# Reading a Nanobody Interface, One Change at a Time

The target is a bacterial protein-L-isoaspartate O-methyltransferase, an enzyme that helps repair damaged aspartate and asparagine residues in proteins. The binder is a nanobody, and both chains are numbered sequentially as shown.

Target sequence: MVEKQLIPRGISNPRVLRAMGKKKVLEIGTGSGYQTAVLAELAGEVVTMEIHQSLAEKAAETLKEMGYENIRFVVGDGSLGYPSAAPYDGIIVTAGAPHLPQALTEQLAENGRLVIPVGARGYQMLTLIKKINGRLISSDLFLCSFVPLTGKDGWQAKSHA

Starting design: QVQLQESGGGLVQPGGSLRLSCAASGDVSSIKFMGWYRQAPGHQRELVAVKASTDSAAYTESVKGRFTISRDNARKMVYLQMNSLKPEDTAVYYCNALRLQLSGLRIETYEYWGQGTQVTVSS

Backbone model:
Amino acid sequence: MVEKQLIPRGISNPRVLRAMGKKKVLEIGTGSGYQTAVLAELAGEVVTMEIHQSLAEKAAETLKEMGYENIRFVVGDGSLGYPSAAPYDGIIVTAGAPHLPQALTEQLAENGRLVIPVGARGYQMLTLIKKINGRLISSDLFLCSFVPLTGKDGWQAKSHA
Amino acid sequence: QVQLQESGGGLVQPGGSLRLSCAASGDVSSIKFMGWYRQAPGHQRELVAVKASTDSAAYTESVKGRFTISRDNARKMVYLQMNSLKPEDTAVYYCNALRLQLSGLRIETYEYWGQGTQVTVSS
Repeated sequence: MVEKQLIPRGISNPRVLRAMGKKKVLEIGTGSGYQTAVLAELAGEVVTMEIHQSLAEKAAETLKEMGYENIRFVVGDGSLGYPSAAPYDGIIVTAGAPHLPQALTEQLAENGRLVIPVGARGYQMLTLIKKINGRLISSDLFLCSFVPLTGKDGWQAKSHA
Repeated sequence: QVQLQESGGGLVQPGGSLRLSCAASGDVSSIKFMGWYRQAPGHQRELVAVKASTDSAAYTESVKGRFTISRDNARKMVYLQMNSLKPEDTAVYYCNALRLQLSGLRIETYEYWGQGTQVTVSS
């Protein structure tokens, strides 16, 4: 059970949690590590990506203190996934994307499941994707509002003035 | 392509009501959201309300409890019932639609805007 040093912000929807109960899961957006801990209790192993190094280091410290040994922390652009450990049986994106990044669906295993908020900056549809015979099937779950997924295949960083 | 047509704007006294309507036509498959933005002079366009195809809605805080968004999926219509109108609600109101389309290994998003309808709240 993840507790004292995490800020509660996870996705608790049962359909999403069931989709992530797989051998190998990729999380895009480590953040505080709250969702990461939930995934680590459900999955065989978790690869979690965070673009901000300081957030990743703090989450890693907290989760190691809590005794999780099945988590790999990666600092980088989550819109590109993490090909070195692909394929993934489950992928969860905890940031709002302007479209479904192709790298994530390429890294999704056959029969794998991917959960991603897709839409506008201020609101998205939490979308469940299944890969079956190399084809994608999508299901709309619900309206949500996540912080933007920044990256090469996400929202572009603001132009410097 | 999707075309959006607003109607129902006008001049109203403080405390009054208006109902905005928006019709979507063209390639309306995969429209996942319809909603309303507004822009007052000297301000940036801001979200007012959005209705998802899954029936949930979100509102900006300043209109919560006063405005109600509804959607007729069969007609591809969205409505904004605006009650207890205040001078600060004065703006051009734009219908907006977001289409999410699964194509191959991607979901693409397409955003569409109406031309706007003026709402003026003044005594």

Structures and outcomes alike are computed from predicted interfaces; nothing here has been measured.

In the model, the starting design sits on a mostly greasy surface with polar edges. From CDR1, the binder's Phe33 packs against the target's Tyr123, Gln124, Met125 and Leu143, while Lys32 forms a salt bridge with the target's Asp140. In CDR2, Val50 rests on Tyr123, Thr54 on Met125 and Ser56 on Leu143. Leu47, in the framework, also touches Tyr123.

CDR3 supplies the rest. Asn96 hydrogen-bonds to the target's Tyr123, and Leu98, Leu100 and Leu102 pack along Gly119, Ala120, Val118 and Leu136. Leu105 packs on Thr105 and Leu136, and its backbone hydrogen-bonds to Thr105. Arg106 engages His99 and Asp153, Ile107 pairs backbone to backbone with Leu100, and the side chain of Thr109 reaches the backbone of Pro98.

Each trial changes the best design so far. Try guessing each answer before reading it.

## 1. F33P/L100S/I107K

Q: After F33P/L100S/I107K, does the binder bind the target more or less avidly?

A: Less avidly, it is predicted, so the best design so far stays as it is. Phe33 in CDR1 packs on four target residues; Pro33 keeps Tyr123, Met125 and Leu143 but loses Gln124. In CDR3, Leu100 packs on Val118, and Ser100 has no lasting contact. Lys107 keeps the backbone pairing with Leu100 of the target and adds a hydrogen bond to Ser138 and a salt bridge with Asp140. The whole pose shifts, and Thr109 loses its hydrogen bond to Pro98. A likely reason is that the new polar contacts do not repay the lost greasy ones, though the three changes cannot be separated.

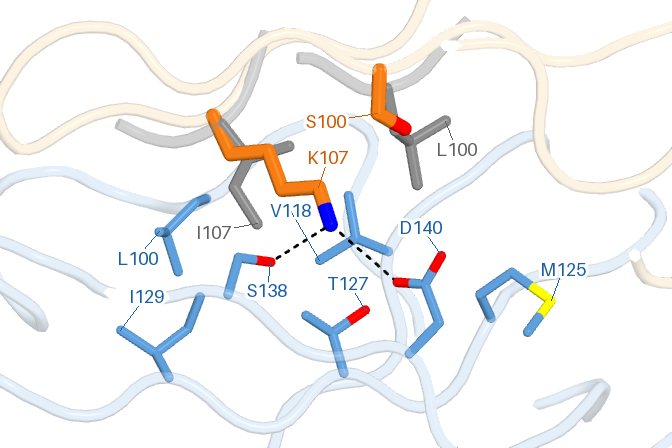
Close-up of I107K and L100S, with the old side chains gray, the new ones orange and the target's residues, including Val118, Ser138 and Asp140, blue. Throughout, dashed lines are the polar contacts of just the one model drawn; a bond that most other predictions lack is treated as absent in the text.

## 2. V50F/A57L

Q: Determine whether the V50F/A57L variant retains, exceeds or falls short of the binding of the best design so far.

A: It falls far short, according to the prediction, and neither change is kept. Both positions are in CDR2. Val50 packs on the target's Tyr123, and Ala57 only grazes Leu143. With Phe50 and Leu57 in place, the model no longer settles on a trustworthy placement, so there are no new contacts to read. Both new side chains are larger, and one or both may crowd a closely fitted area.

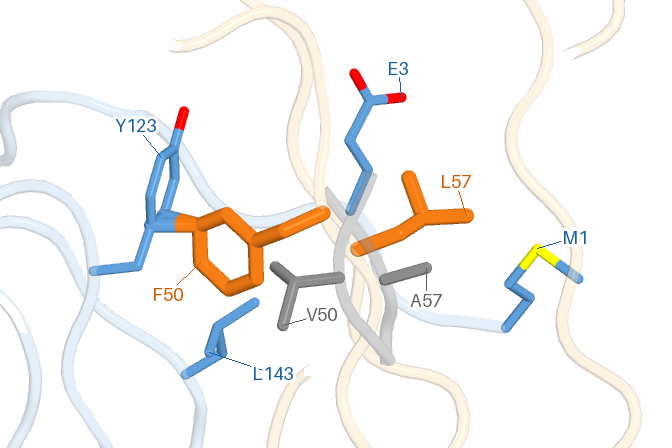
Close-up of V50F and A57L, with the target's Tyr123 and Leu143 among the residues drawn.

## 3. L100N/L105R

Q: Could L100N/L105R weaken the interaction with the target?

A: Yes, the model expects it to weaken binding greatly, and the best design so far is unchanged. Both residues are in CDR3. Leu100 packs on the target's Val118; Asn100 instead hydrogen-bonds to that residue's backbone. Leu105 packs on Thr105 and Leu136; Arg105 keeps only the hydrogen bond from its own backbone to Thr105. Thr109 gains packing on Gly119. The probable cost is trading two greasy side chains for polar or charged ones beside Val118 and Leu136, but the pair does not show which change matters more.

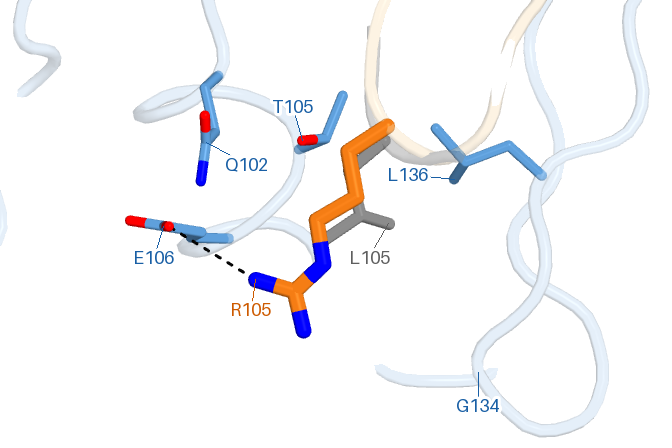
Close-up of L105R, with the target's Gln102, Thr105 and Leu136 among the residues drawn.

## 4. S53V/L98S/R106V

Q: Does S53V/L98S/R106V weaken or strengthen binding to the target?

A: It weakens it, and by a large margin in the prediction; none of the three is carried forward. Ser53, in CDR2, makes only light contact with the target's Met125 and Asp140. In CDR3, Leu98 packs on Gly119 and Ala120, while Arg106 hydrogen-bonds to His99 and forms a salt bridge with Asp153. The changed binder has no reliable modelled placement. Valine cannot replace arginine's charge and serine is less greasy than leucine, so either loss may contribute.

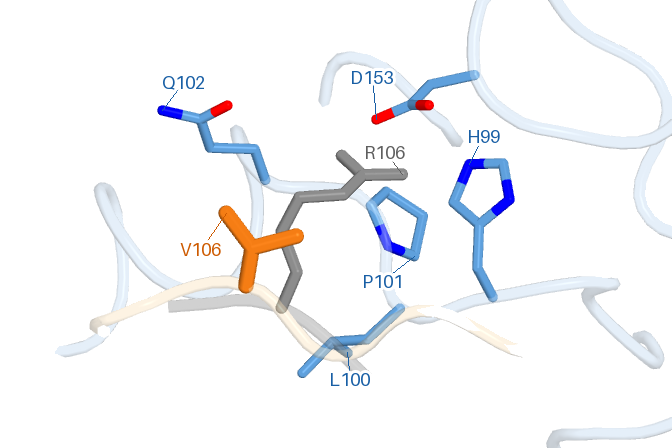
Close-up of R106V, with the target's His99 and Asp153 among the residues drawn.

## 5. F33S/N96D

Q: After F33S/N96D, does the binder bind the target more or less avidly?

A: Less avidly, by the model's estimate, and the best design so far stands. Phe33 packs on the target's Tyr123, Gln124, Met125 and Leu143, whereas Ser33 offers a single hydrogen bond to Tyr123. In CDR3, Asp96 keeps Asn96's hydrogen bond to Tyr123 and packs on it too. Nearby, Tyr37, Val50 and Ala52 pick up contacts, while Thr54 loses Met125. Since position 96 keeps its bond, the loss of the large aromatic side chain at 33 is the likelier cause, though the pair leaves this unproven.

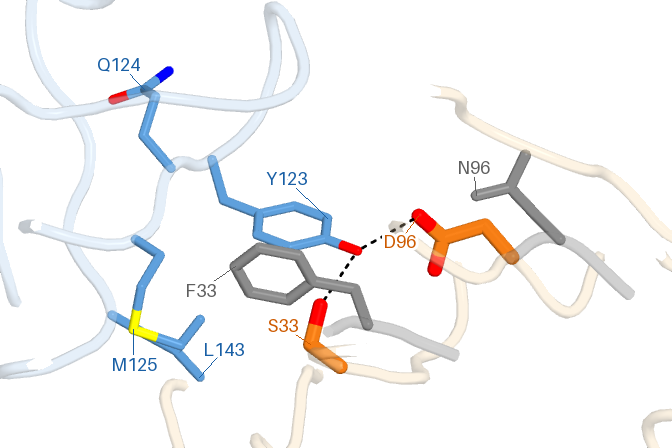
Close-up of F33S and N96D, with the target's Tyr123, Gln124, Met125 and Leu143 drawn.

## 6. F33L/T54M/R106H

Q: Determine whether the F33L/T54M/R106H variant retains, exceeds or falls short of the binding of the best design so far.

A: It is predicted to fall far short, and the design to beat remains the same. Before the changes, Phe33 packs across the target's Tyr123 to Leu143 region, Thr54 in CDR2 packs on Met125, and Arg106 in CDR3 holds His99 and Asp153. Afterwards the model gives no placement worth trusting. Leu33 and Met54 are still greasy, so lost greasiness is not an obvious explanation. The contacts cannot say which change does the damage.

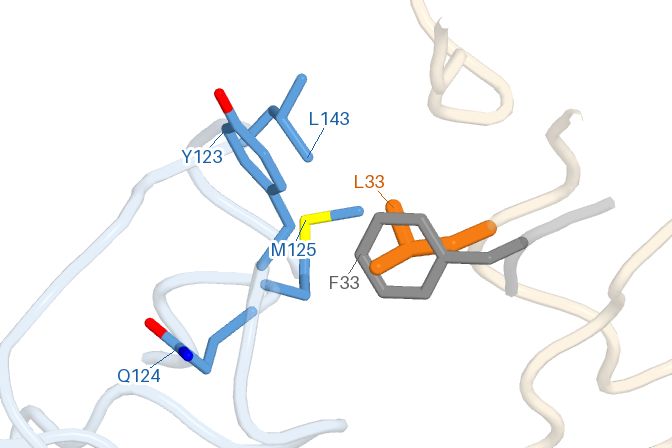
Close-up of F33L, with the target's Tyr123, Gln124, Met125 and Leu143 drawn.

## 7. L105Q/R106Y

Q: Could L105Q/R106Y weaken the interaction with the target?

A: Yes, the computed effect is a large weakening, so neither change is adopted. These neighbors sit in CDR3. Leu105 packs on the target's Thr105 and Leu136, and Arg106 reaches His99 and Asp153. With Gln105 and Tyr106, the modelled placement becomes unreliable. Gln105 is polar where leucine meets Leu136, and Tyr106 lacks arginine's positive charge; either may hurt, and the trial does not separate them.

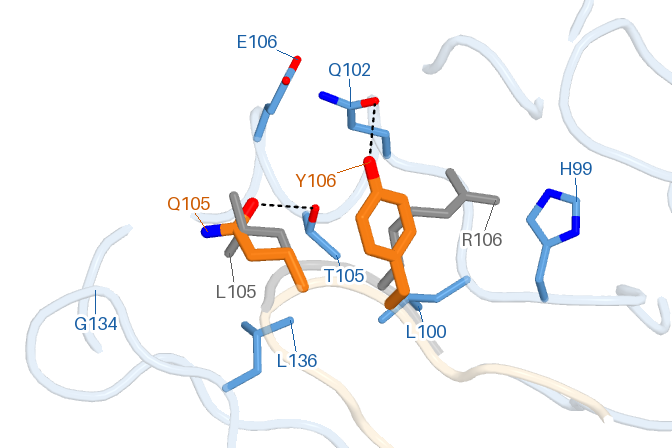
Close-up of L105Q and R106Y, with the target's His99, Thr105 and Leu136 among the residues drawn.

## 8. R106T/I107L

Q: Does R106T/I107L weaken or strengthen binding to the target?

A: It strengthens it, the model predicts, and both changes join the best design so far. Arg106 gives up its hydrogen bond to the target's His99 and its salt bridge with Asp153; Thr106 only brushes Leu100 and Leu136. Leu107 keeps Ile107's backbone pairing and packing with the target's Leu100, and adds packing on Val118 and Thr127. The binder's Leu102 also gains Ser138. The added greasy contact at 107 plausibly outweighs the lost charge pairing, but the two changes arrive together and share the result.

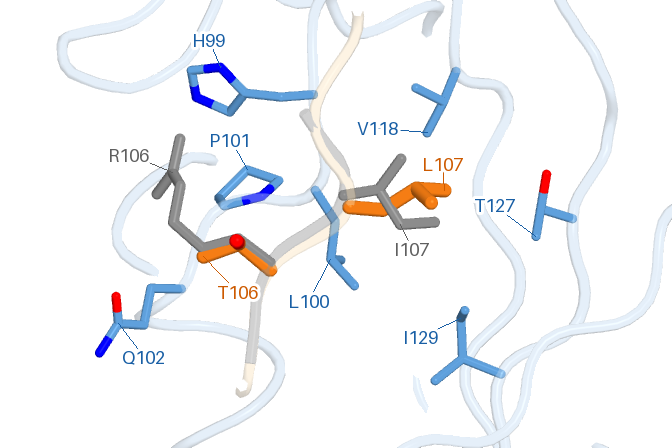
Close-up of I107L and R106T, with the target's His99, Leu100, Val118 and Thr127 among the residues drawn.

## 9. L102F

Q: After L102F, does the binder bind the target more or less avidly?

A: Less avidly, it is predicted, and Leu102 stays. This CDR3 residue packs on the target's Leu136, Ile137 and Ser138, and Phe102 touches the same three. The difference appears nearby: Leu105 loses its backbone hydrogen bond to Thr105 and its packing on Leu136, while Leu98 gains Tyr123 and Thr109 gains Gly119. The bulkier ring may disturb its neighbor without winning any new contact of its own.

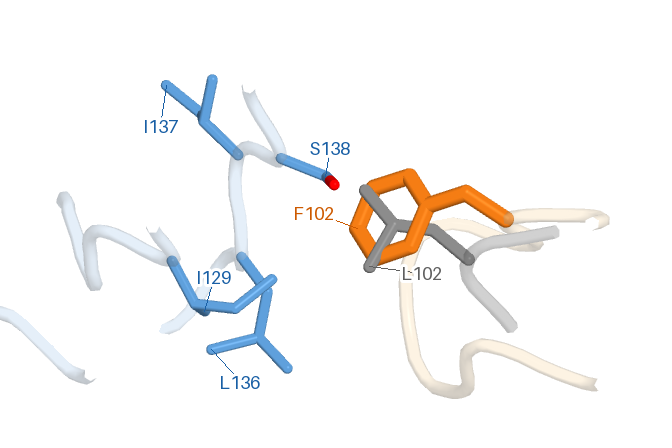
Close-up of L102F, with the target's Ile129, Leu136, Ile137 and Ser138 drawn.

## 10. T106F

Q: Determine whether the T106F variant retains, exceeds or falls short of the binding of the best design so far.

A: It falls far short in the prediction, so Thr106 remains. In CDR3, Thr106 lies lightly against the target's Leu100 and Leu136. With Phe106, the model cannot place the binder dependably. This is a single change, so the predicted loss belongs to it alone; a large aromatic ring is probably too big for this spot.

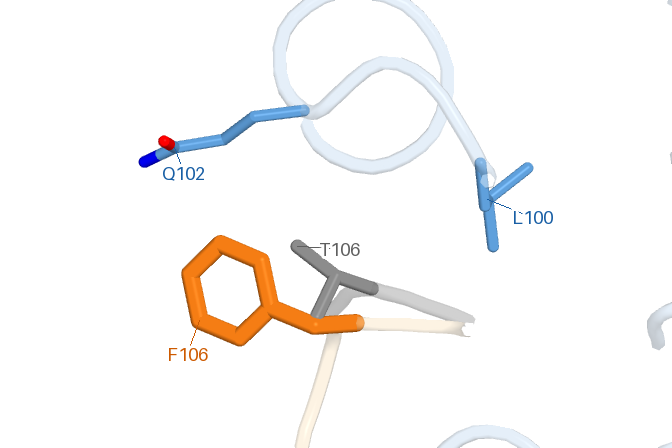
Close-up of T106F, with the target's Leu100 and Gln102 drawn.

## 11. L100F

Q: Could L100F weaken the interaction with the target?

A: Unlikely; it is predicted to strengthen it, and Phe100 enters the best design so far. Leu100 in CDR3 packs on the target's Val118 alone, while Phe100 packs on Val118, Gly119 and Met125. Two neighboring contacts disappear: Leu102 with Ser138, and Leu107 with Thr127. The larger greasy surface at 100 likely more than covers that cost, and as the only change it earns the credit.

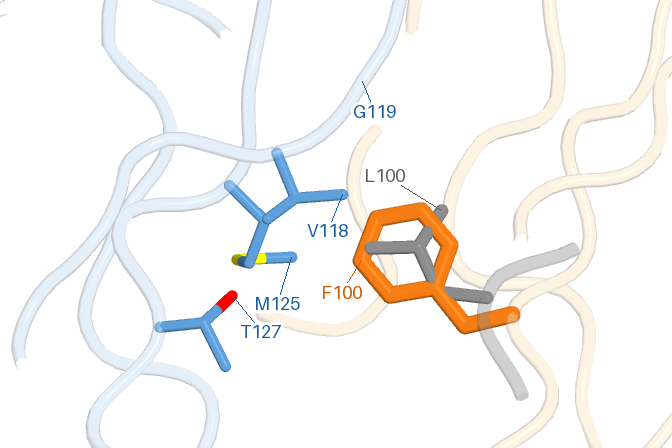
Close-up of L100F, with the target's Val118, Gly119, Met125 and Thr127 drawn.

## 12. F33M/T54S/E108P

Q: Does F33M/T54S/E108P weaken or strengthen binding to the target?

A: It weakens it, with a large predicted drop, and all three changes are left behind. Met33 packs on the target's Gln124 and Leu143 but loses Tyr123 and Met125. Ser54 in CDR2 scarcely meets Met125, where Thr54 packs. In CDR3, Glu108 packs on His99 and Pro108 has no lasting contact. Leu107 also loses its backbone pairing with Leu100 and its packing on Val118. Proline's rigid backbone may disturb that neighbor, though the trial cannot assign the loss to one change.

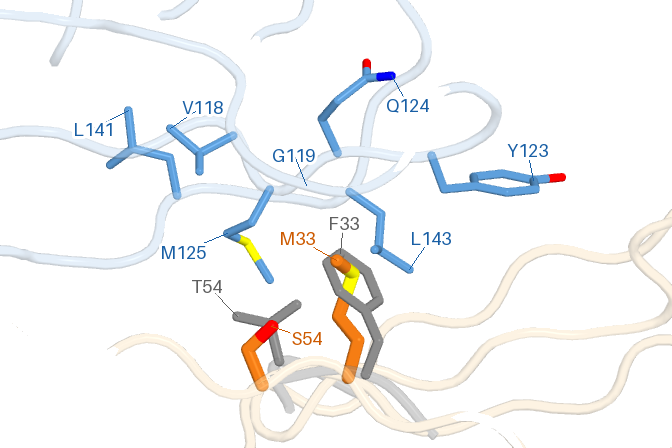
Close-up of F33M and T54S, with the target's Tyr123, Gln124, Met125 and Leu143 among the residues drawn.

## 13. A58M/S103T/G104P

Q: After A58M/S103T/G104P, does the binder bind the target more or less avidly?

A: More avidly, by prediction, and all three changes are carried forward. Ala58 in CDR2 only skims the target's Leu143, while Met58 packs on both Tyr123 and Leu143. In CDR3, Thr103 and Pro104 make only faint contact with Leu136. Around them, Leu102 regains Ser138, Leu105 swaps Leu136 for Gln102, and the side chain of Thr106 hydrogen-bonds to the backbone of Leu100. Methionine's longer greasy side chain is a plausible contributor, but the result belongs to the set.

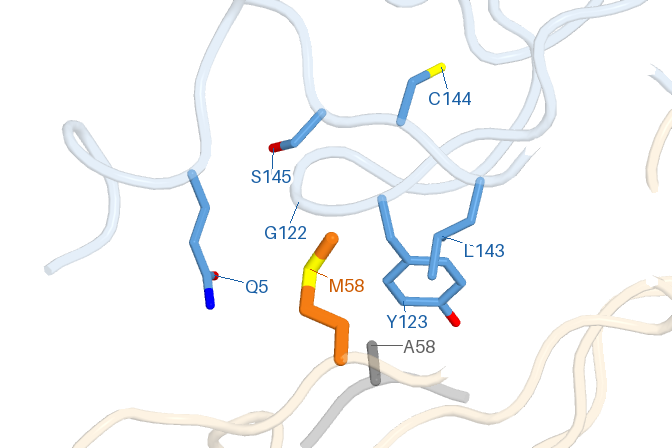
Close-up of A58M, with the target's Tyr123 and Leu143 among the residues drawn.

## 14. T109E

Q: Determine whether the T109E variant retains, exceeds or falls short of the binding of the best design so far.

A: It falls far short, the model suggests, and Thr109 is kept. The side chain of this CDR3 threonine hydrogen-bonds to the backbone of the target's Pro98. Glu109 loses that bond and packs on Pro98 and Gly119 instead, while Leu98 gains contact with Ala120 and Tyr123. More packing does not rescue the design; the likely problem is a larger, charged side chain in place of a small one that bonds well.

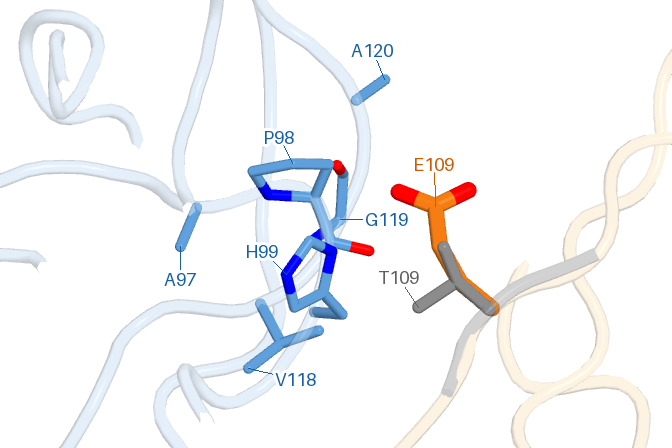
Close-up of T109E, with the target's Pro98, His99 and Gly119 among the residues drawn.

## 15. F33I/T54G/L105Y

Q: Could F33I/T54G/L105Y weaken the interaction with the target?

A: Unlikely; predicted binding stays about the same, and with no gain the changes are not adopted. Ile33 keeps the target's Tyr123, Met125 and Leu143 but loses Gln124. Gly54 gives up Met125. Tyr105 keeps both Leu105's packing on Gln102 and its backbone hydrogen bond to Thr105. Elsewhere, Ser56 gains a hydrogen bond to the backbone of Leu143, while Phe100 loses Gly119. Small gains and losses may roughly cancel.

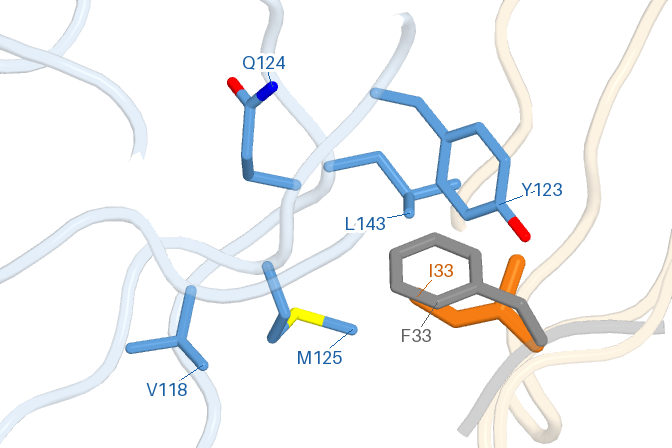
Close-up of F33I, with the target's Tyr123, Gln124, Met125 and Leu143 among the residues drawn.

## The best design and what this target wants

The best design overall is the one reached with A58M/S103T/G104P, which also carries L100F and R106T/I107L. It is predicted to bind far better than the starting design.

Final design: QVQLQESGGGLVQPGGSLRLSCAASGDVSSIKFMGWYRQAPGHQRELVAVKASTDSAMYTESVKGRFTISRDNARKMVYLQMNSLKPEDTAVYYCNALRFQLTPLTLETYEYWGQGTQVTVSS

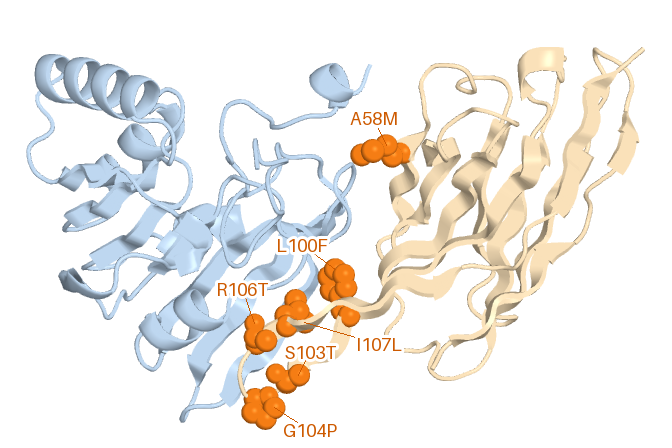
The whole final complex, with the target pale blue, the binder pale orange and the side chains that differ from the start shown as orange spheres.

The predictions favor a greasy center with a few well-placed hydrogen bonds. At binder position 100, a large aromatic side chain suits the target's Val118, Gly119 and Met125; phenylalanine improves on leucine by itself, while serine and asparagine appear only in losing combinations. At 107, leucine works well beside Leu100 and Val118, although it arrives together with Thr106. At 102, leucine is favored over the bulkier phenylalanine.

Position 33 faces Tyr123, Met125 and Leu143 and seems to want a greasy side chain. Phenylalanine is the safe choice, and isoleucine is tolerated in one combination. Proline, serine, leucine and methionine all occur in weaker variants, but always with other changes. Methionine at 58 probably adds useful cover over Tyr123 and Leu143.

Some positions call for restraint. Threonine fits at 106, where phenylalanine alone is costly, and at 109, where glutamate alone is costly. At 105, leucine serves well and tyrosine is tolerated in company, while arginine and glutamine appear only in much weaker pairs. Lys32 with Asp140 and Asn96 with Tyr123 are sensible contacts to keep, though Lys32 is never tested and Asn96 is never changed alone.

What to avoid, on these predictions, is polar or charged side chains against the greasy center, and extra bulk where the fit is already close. A new contact is not a gain in itself: it has to be worth more than whatever it displaces.